Student: The target is a DUF2190 family protein: MAKGIFVQEGKALDYYNDGGAAIAYGDVVLMGALLGVAECDIPVGGLGAVSISGVYEMPADTGTAYAQGDALYWDASNKRVTKTSDSNTACGHAAAAKTSSAARALVRIG

The starting nanobody, numbered sequentially along its chain, is: DVQLVESGGGLVNPGGSLRLSCAASGRTSSPGLMGWFRQAPGKEREFVVAIGREGRTFDAVSLEGRFTISRDNAKNTVYLQINSLRPEDTAVYYCASVSGIALDLLERPDQWDYWGQGTLVTVSS

Predicted structure:
């Protein structure tokens, strides 16, 4: 069995933004199947840290309650977290329960 | 959506040079980061080099700088100059683009959004 060799703590990645607009602090950044949150503003052509771990308060769908530990997904079209996996990027797990009427959730990404 | 079309592949002798082109078209005015991968027979796609809209370049560590990328933003075209060609450079060369990328993941094909159909480079033995 191949061995894992520790390289570094994987809590954030250096992200190069070459898109059409600046990335704002707190924006969700998708990197293939990996999801992160910008730790700073990242201008076009710039580098900035994107966190890939931690507990974040994120927009969430209403009409659905979450239990602590529920698997959550990022709905890029609506820019919010949901329990629906269909075509959405895995976002981590609910760090706490969310009532059905709440529009924000605590999410452990990573 | 972005369409990428590669050209310039062909048969070359060892030690020779070749220049590949990748023209981008689509609804975006600029495709962002553009780069080259290659795939030799029976192997996985391998990152070669990339260039950002403002001219910043990213080279694969293993290729020792024999590959030079340049960009003409007026034509939405990138060029790959391959020097000192070796038989192991024989591969299909693919152009790819993405609007942003984590530097640690730059060499992973799954991080790139758009791909061309490829152009074959054959280096005779």
């Amino acid at each position: 069995m191949a061995k894992g060799i520790f390289v570094q703590e994987g809590k954030a990645l250096d992200y190069y933004n070459d898109g059409g607009a600046a990335i704002a602090y707190g924006d969700v950044v998708l990197m293939g199947a990996l999801l992160g949150v910008a730790e700073c503003d990242i201008p076009v052509g710039g580098l900035g840290a994107v966190s890939i771990s931690g507990v974040y308060e994120m927009p969430a769908d209403t009409g659905t309650a979450y239990a602590q530990g529920d698997a959550l997904y990022w709905d890029a079209s609506n820019k919010r977290v949901t329990k629906t996996s269909d075509s959405n990027t895995a976002c981590g797990h609910a760090a706490a329960a969310k009532t059905s009427s709440a529009a924000r959730a605590l999410v452990r990404i990573g | 959506d972005v369409q990428l079309v590669e050209s310039g592949g062909g048969l070359v002798n060892p030690g020779g040079s070749l220049r590949l082109s990748c023209a981008a078209s689509g609804r975006t005015s600029s495709p962002g980061l553009m780069g080259w991968f290659r795939q030799a027979p029976g192997k996985e796609r391998e990152f070669v080099v990339a260039i950002g809209r403002e001219g910043r370049t990213f080279d694969a560590v293993s290729l020792e700088g024999r590959f030079t990328i340049s960009r003409d933003n007026a034509k939405n075209t990138v060029y790959l100059q391959i020097n000192s060609l070796r038989p192991e450079d024989t591969a299909v060369y693919y152009c790819a683009s993405v609007s942003g990328i984590a530097l640690d993941l730059l060499e992973r094909p799954d991080q790139w959004d758009y791909w061309g159909q490829g152009t074959l480079v054959t280096v005779s033995s």

Tutor: Every structure and binding effect here is computed rather than measured.

Student: The first mutant is R56Y, in the binder's CDR2, where the arginine rests against target L47. Does it still hold onto the target as well as before?

Tutor: No, it is predicted to hold on far less well, and it has no reliable binding geometry. A rigid ring may fit beside L47 less easily than arginine's flexible chain.

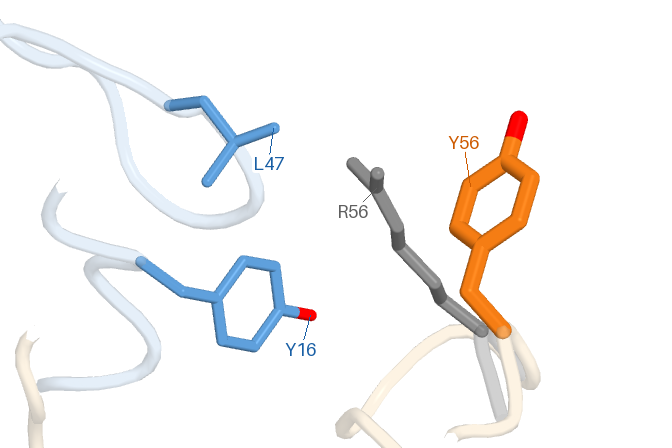
R56Y overlaid on the earlier design's pose near target Y16 and L47, with the old side chain gray, the new one orange and target residues blue. Dashes in these pictures mark polar contacts in a single prediction; some don't hold up in repeat predictions, and the text doesn't count them.

Student: Binder G32, in CDR1, only grazes target D18. Does G32L tighten or loosen the modelled complex?

Tutor: It loosens it greatly, leaving the binder's placement uncertain. Glycine needs little room and allows unusual backbone angles, and the loop may depend on either property.

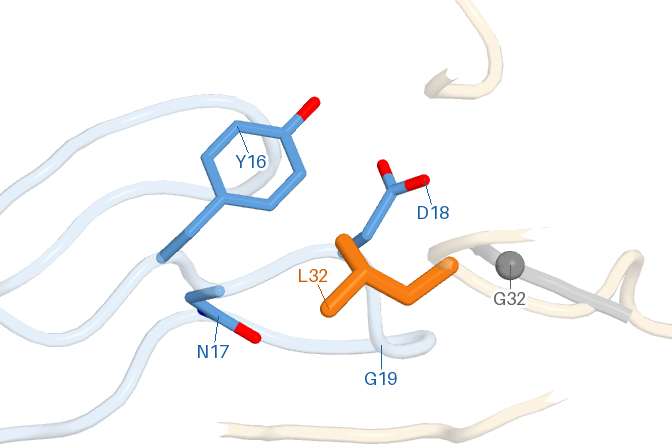
G32L overlaid on the earlier pose, with target Y16, N17, D18 and G19.

Student: Next is E54L with S99N. E54 in CDR2 skims target V44 and G45, while S99 in CDR3 bonds backbone to backbone with target D18 and G19. Should I worry about binding?

Tutor: Yes, binding is predicted to worsen, and no dependable complex emerges. Asparagine might disturb the backbone pairing, but losing the glutamate could equally be responsible.

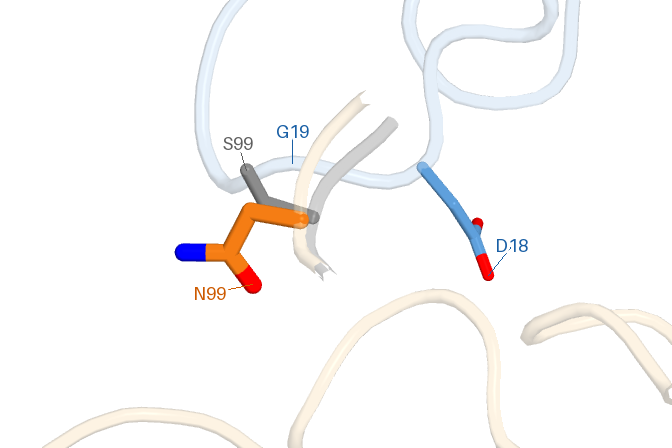
S99N superimposed on the earlier pose beside target D18 and G19.

Student: G52 in CDR2 lightly touches target Y16 and D18, and the main chain of I101 in CDR3 hydrogen-bonds to that of Y16. What would you expect from G52K with I101L?

Tutor: Expect much weaker binding, with no settled docking arrangement. Lysine could in principle pair with D18, but there may be no room for it here. Its effect can't be separated from the leucine's.

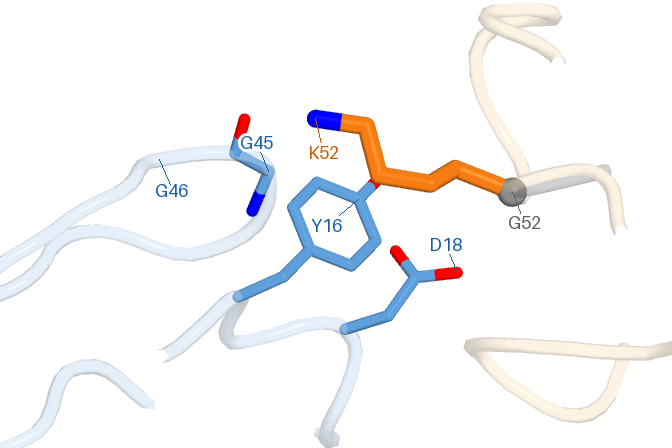
G52K placed on the earlier pose, with target Y16, D18, G45 and G46.

Student: In CDR3, A102 sits against target L13, while Q111 lies against target M31 and hydrogen-bonds to its backbone. How would you characterise A102F with Q111M?

Tutor: Unfavourable: predicted binding suffers. F102 reaches a hydrophobic patch of target L13, Y15, M31, L34, V50 and I52, and binder I101 now meets M31. However, M111 loses the hydrogen bond and only brushes M31, and binder D104 loses its packing with L13. Those losses may outweigh the added contact, though neither edit is isolated.

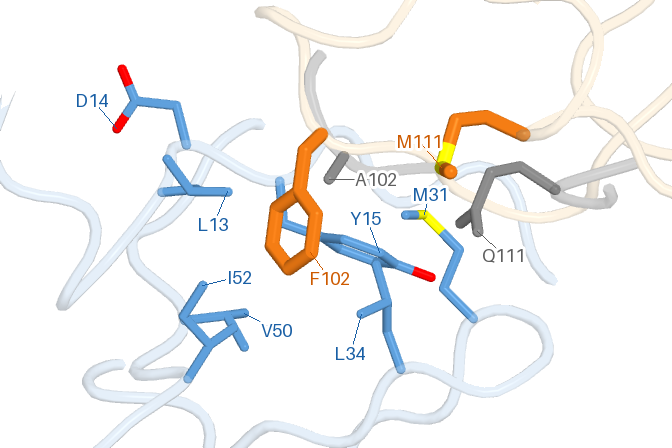
A102F and Q111M with target L13, D14, Y15, M31, L34, V50 and I52.

Student: L33 in CDR1 leans on target Y16 and hydrogen-bonds to target D18 through its own backbone. Does L33F reduce affinity?

Tutor: Yes, it sharply reduces predicted affinity, and the binder has no clear position. Both side chains are hydrophobic, so I infer that shape matters beside Y16.

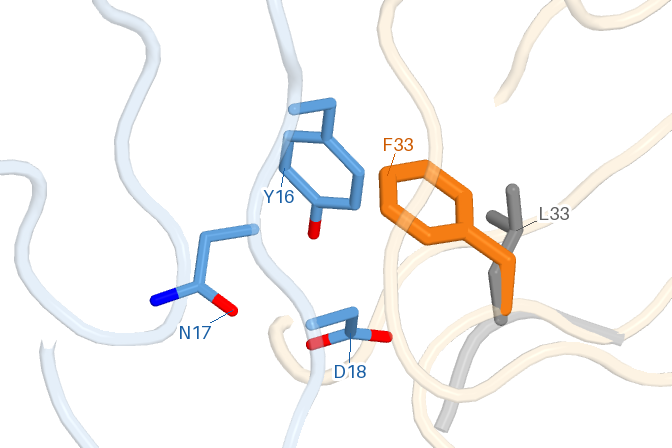
L33F overlaid on the earlier pose near target Y16, N17 and D18.

Student: Now I101W with L103H, both in CDR3. Their backbones pair with target Y16 and D14 respectively, and L103 also nestles against target L47. Does this mutant hold on as well as the running best?

Tutor: No, its predicted hold is far weaker, without a trustworthy bound structure. This stretch pairs with a target strand much as in a beta sheet. Bulky tryptophan could disrupt that pairing, or polar histidine could be a poor partner for L47.

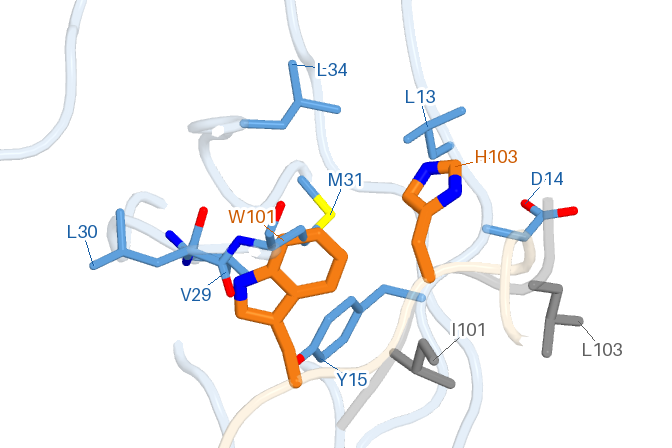
I101W and L103H on the earlier pose, with target L13, D14, Y15, V29, L30, M31 and L34.

Student: L33 contacts target Y16 and D18, and I101 pairs with the Y16 backbone. Does L33Y with I101L tighten or loosen the modelled complex?

Tutor: It loosens it severely, and the docking is unresolved. Tyrosine may share phenylalanine's difficulty at 33. I101L has only appeared with other edits, so its own effect is unknown.

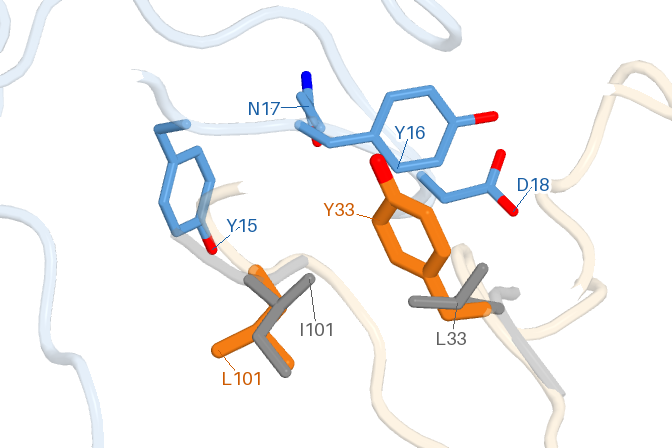
I101L and L33Y superimposed on the earlier pose, with target Y15, Y16, N17 and D18.

Student: E54T with R56W changes the CDR2 residues that skim target V44 and G45 and rest on target L47. I'm worried it might wreck binding. Should I be?

Tutor: Yes, binding is predicted to get far worse, with no convincing complex. Another ring at 56 would fit the result for R56Y, although the threonine may contribute.

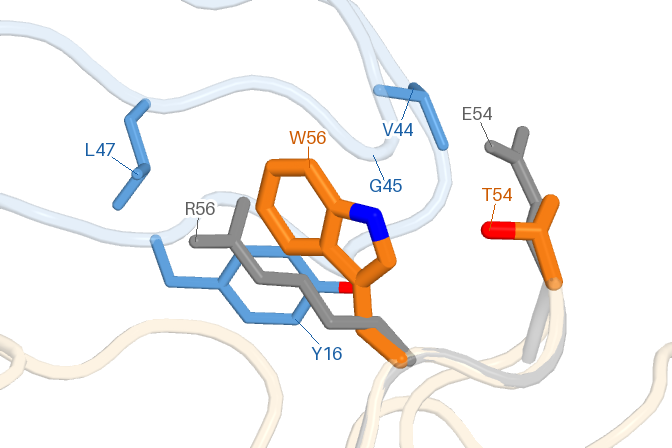
R56W and E54T placed on the earlier pose near target Y16, V44, G45 and L47.

Student: I101V shortens the CDR3 residue whose backbone pairs with target Y16. What would you expect?

Tutor: Expect stronger binding, and this becomes the running best. V101 keeps the pairing, while binder D104 loses its packing with target L13, so the contacts don't explain the gain. Perhaps valine keeps isoleucine's strand-favouring beta branch while fitting more easily.

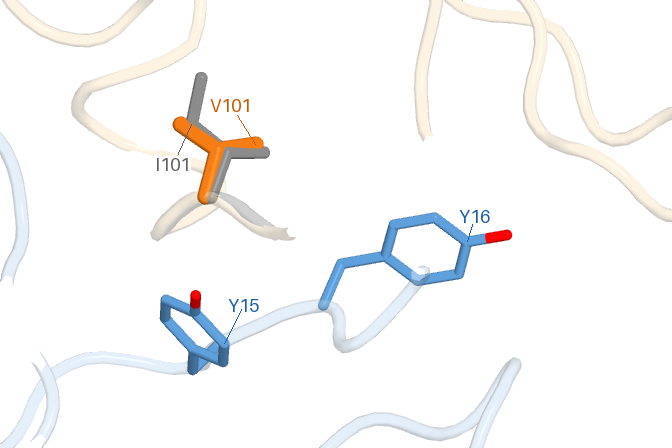
I101V beside target Y15 and Y16.

Student: With V101 carried forward, how would you characterise L33V with S99Y? L33 lies against target Y16 and bonds to D18, and S99 pairs with the backbone of target D18 and G19.

Tutor: Strongly unfavourable: predicted binding falls, and no firm placement emerges. Valine may be too short to reach Y16 well, or tyrosine may crowd the target's loop.

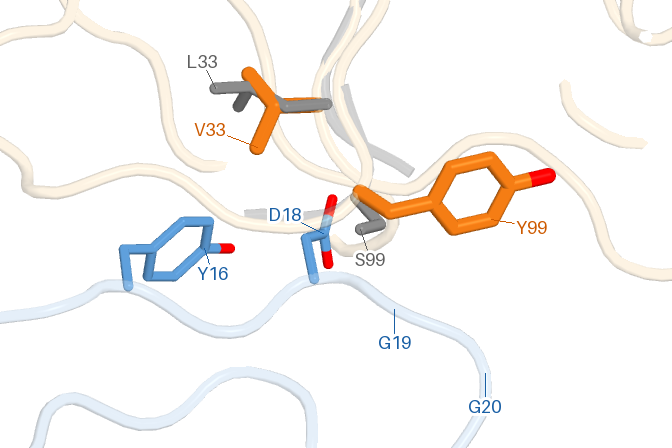
S99Y and L33V overlaid on the earlier pose, with target Y16, D18, G19 and G20.

Student: G52 grazes target Y16 and D18, and L105 in CDR3 rests on target L13. Does G52P with L105S reduce affinity?

Tutor: Yes, predicted affinity drops steeply, and the bound arrangement is unclear. Proline restricts the backbone where glycine leaves it free, and serine gives up a hydrophobic contact. Either could account for it.

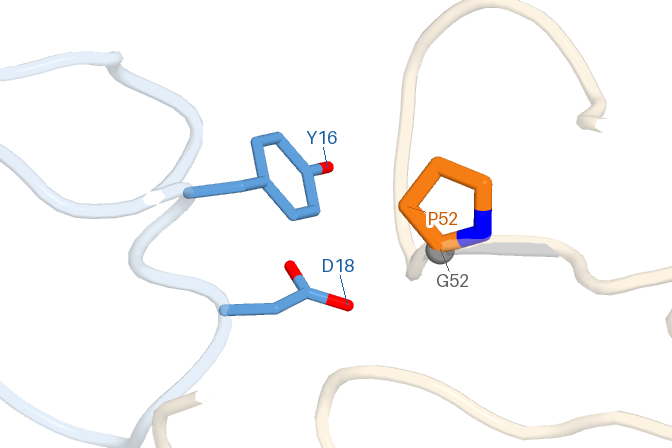
G52P superimposed on the earlier pose near target Y16 and D18.

Student: A102L enlarges the CDR3 alanine that touches target L13. Does it hold on as well as the running best?

Tutor: No, it is predicted to hold on much less well, and its docking is unreliable. The larger F102 found room in its double mutant, so size alone is no explanation. Leucine's branched shape may fit poorly.

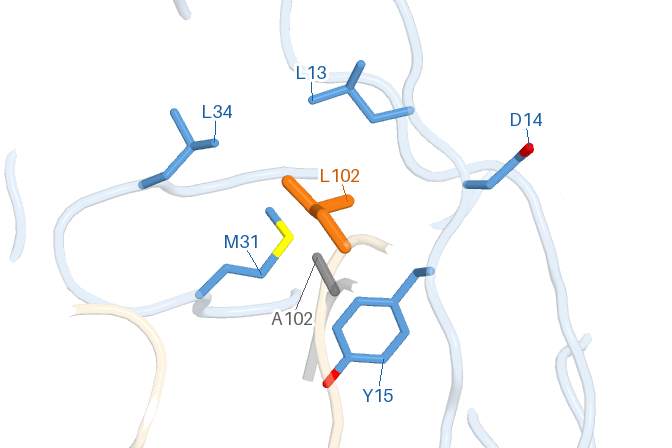
A102L with target L13, D14, Y15, M31 and L34.

Student: In the running best, L33 still meets target Y16 and D18, while R56 only brushes target Y16 and L47. Does L33M with R56H tighten or loosen the modelled complex?

Tutor: It loosens it markedly, leaving no credible geometry. Methionine lacks leucine's branch, and histidine puts another ring at 56. Both are plausible causes.

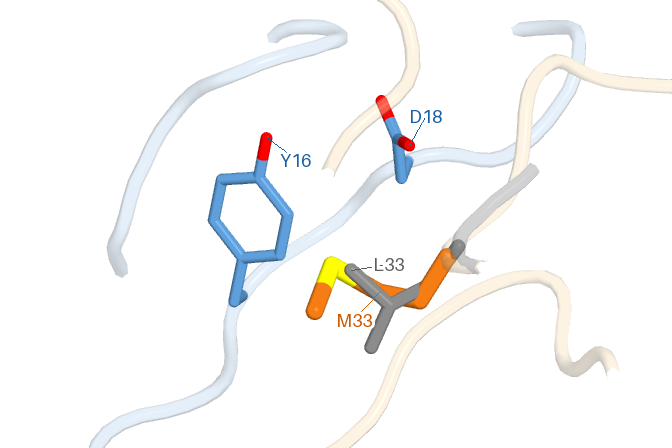
L33M placed on the earlier pose beside target Y16 and D18.

Student: Next is R53T with D104L. R53 in CDR2 lies against target D18, forms a salt bridge with it, and hydrogen-bonds with D18 and G19. D104 in CDR3 just grazes target L13. Should I worry about binding?

Tutor: No, the pair is predicted to enhance it, and becomes the running best. T53 gives up the salt bridge and the bond to G19, but hydrogen-bonds to D18 through both backbone and side chain. L104 lightly touches target V7, Q8 and L13. A short polar residue may serve D18 with less flexibility to lose, and leucine may suit L13 better than a charge does. Neither edit can take the credit alone.

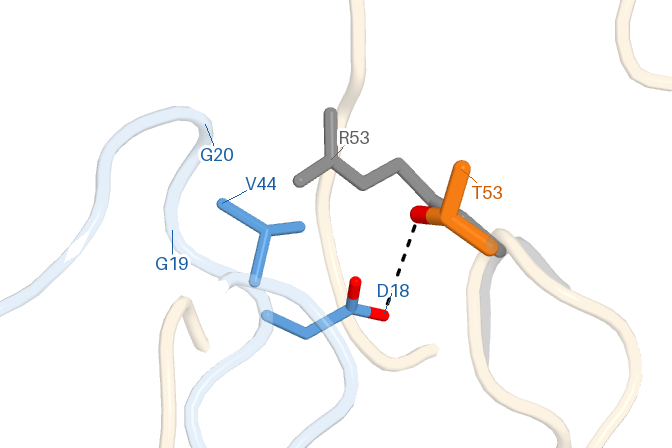
R53T with target D18, G19, G20 and V44.

Student: Keeping T53, V101 and L104, what would you expect from L33Y with S99P? L33 contacts target Y16 and D18, and S99 pairs with the backbone of D18 and G19.

Tutor: Expect far weaker binding, with no well-defined complex. Proline has no backbone NH to donate and could distort that pairing, while the ring at 33 is already suspect.

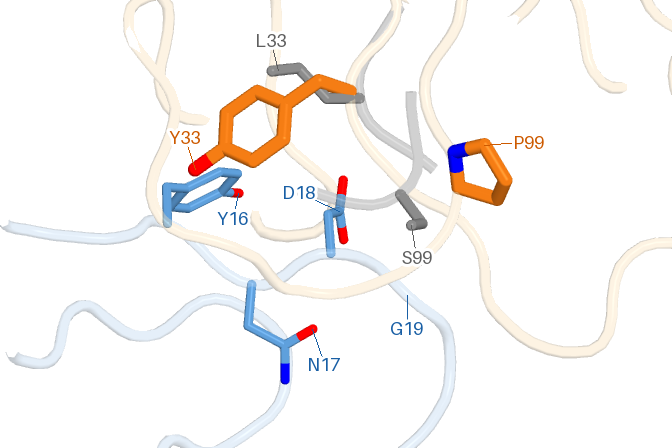
S99P and L33Y overlaid on the earlier pose, with target Y16, N17, D18 and G19.

Student: In this running best, L33 still rests on target Y16 and bonds to D18. How would you characterise L33F here?

Tutor: Very unfavourable: predicted binding suffers badly. This time there is a defined complex, in which F33 lies against Y16 and D18 and keeps the backbone bond. The contacts don't explain the loss, though the ring may fit less comfortably than leucine.

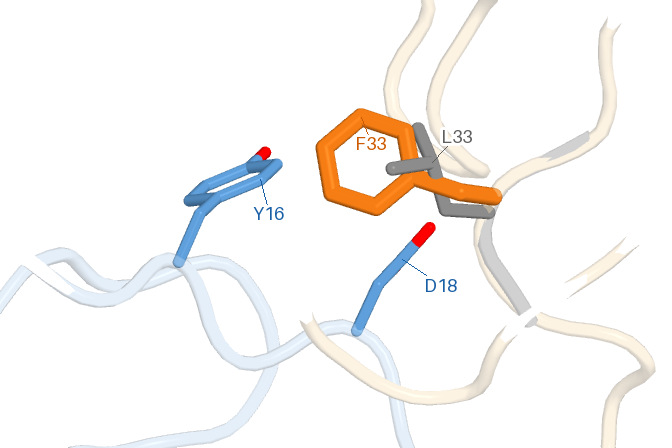
L33F beside target Y16 and D18.

Student: Which design is best overall?

Tutor: The one carrying R53T, I101V and D104L. It is predicted to bind far better than the start, with a confidently modelled interface: DVQLVESGGGLVNPGGSLRLSCAASGRTSSPGLMGWFRQAPGKEREFVVAIGTEGRTFDAVSLEGRFTISRDNAKNTVYLQINSLRPEDTAVYYCASVSGVALLLLERPDQWDYWGQGTLVTVSS

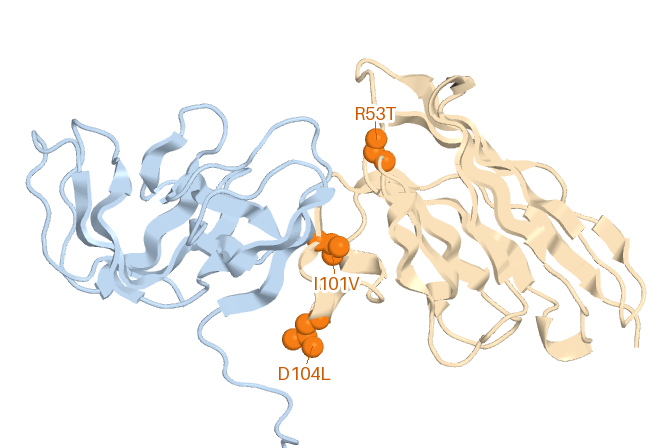
The whole final complex, with the target pale blue, the binder pale orange and side chains that differ from the start as orange spheres.

Student: What does this target want from a binder?

Tutor: The predictions favor backbone pairing along the target's D14 to G19 stretch, with binder S99 meeting D18 and G19, V101 meeting Y16, and L103 meeting D14. Modest side chains suit this part of CDR3: serine at 99, valine at 101, alanine at 102 against target L13, and leucine at 103 against target L47.

Target Y16 is covered by binder L33 and F58. Leucine is preferred at 33, where phenylalanine loses on its own and every other replacement loses as part of a pair. Target D18 takes hydrogen bonds from the L33 backbone and from T53, with no need for a salt bridge. Threonine at 53 and leucine at 104 are supported only together.

The predictions argue against rings at binder positions 33 and 56, and against leucine at 32 or 102. Replacing G52 or S99 also looks risky, although that evidence comes only from double mutants. Above all, they favor preserving the backbone pairing over adding bulk to gain contacts.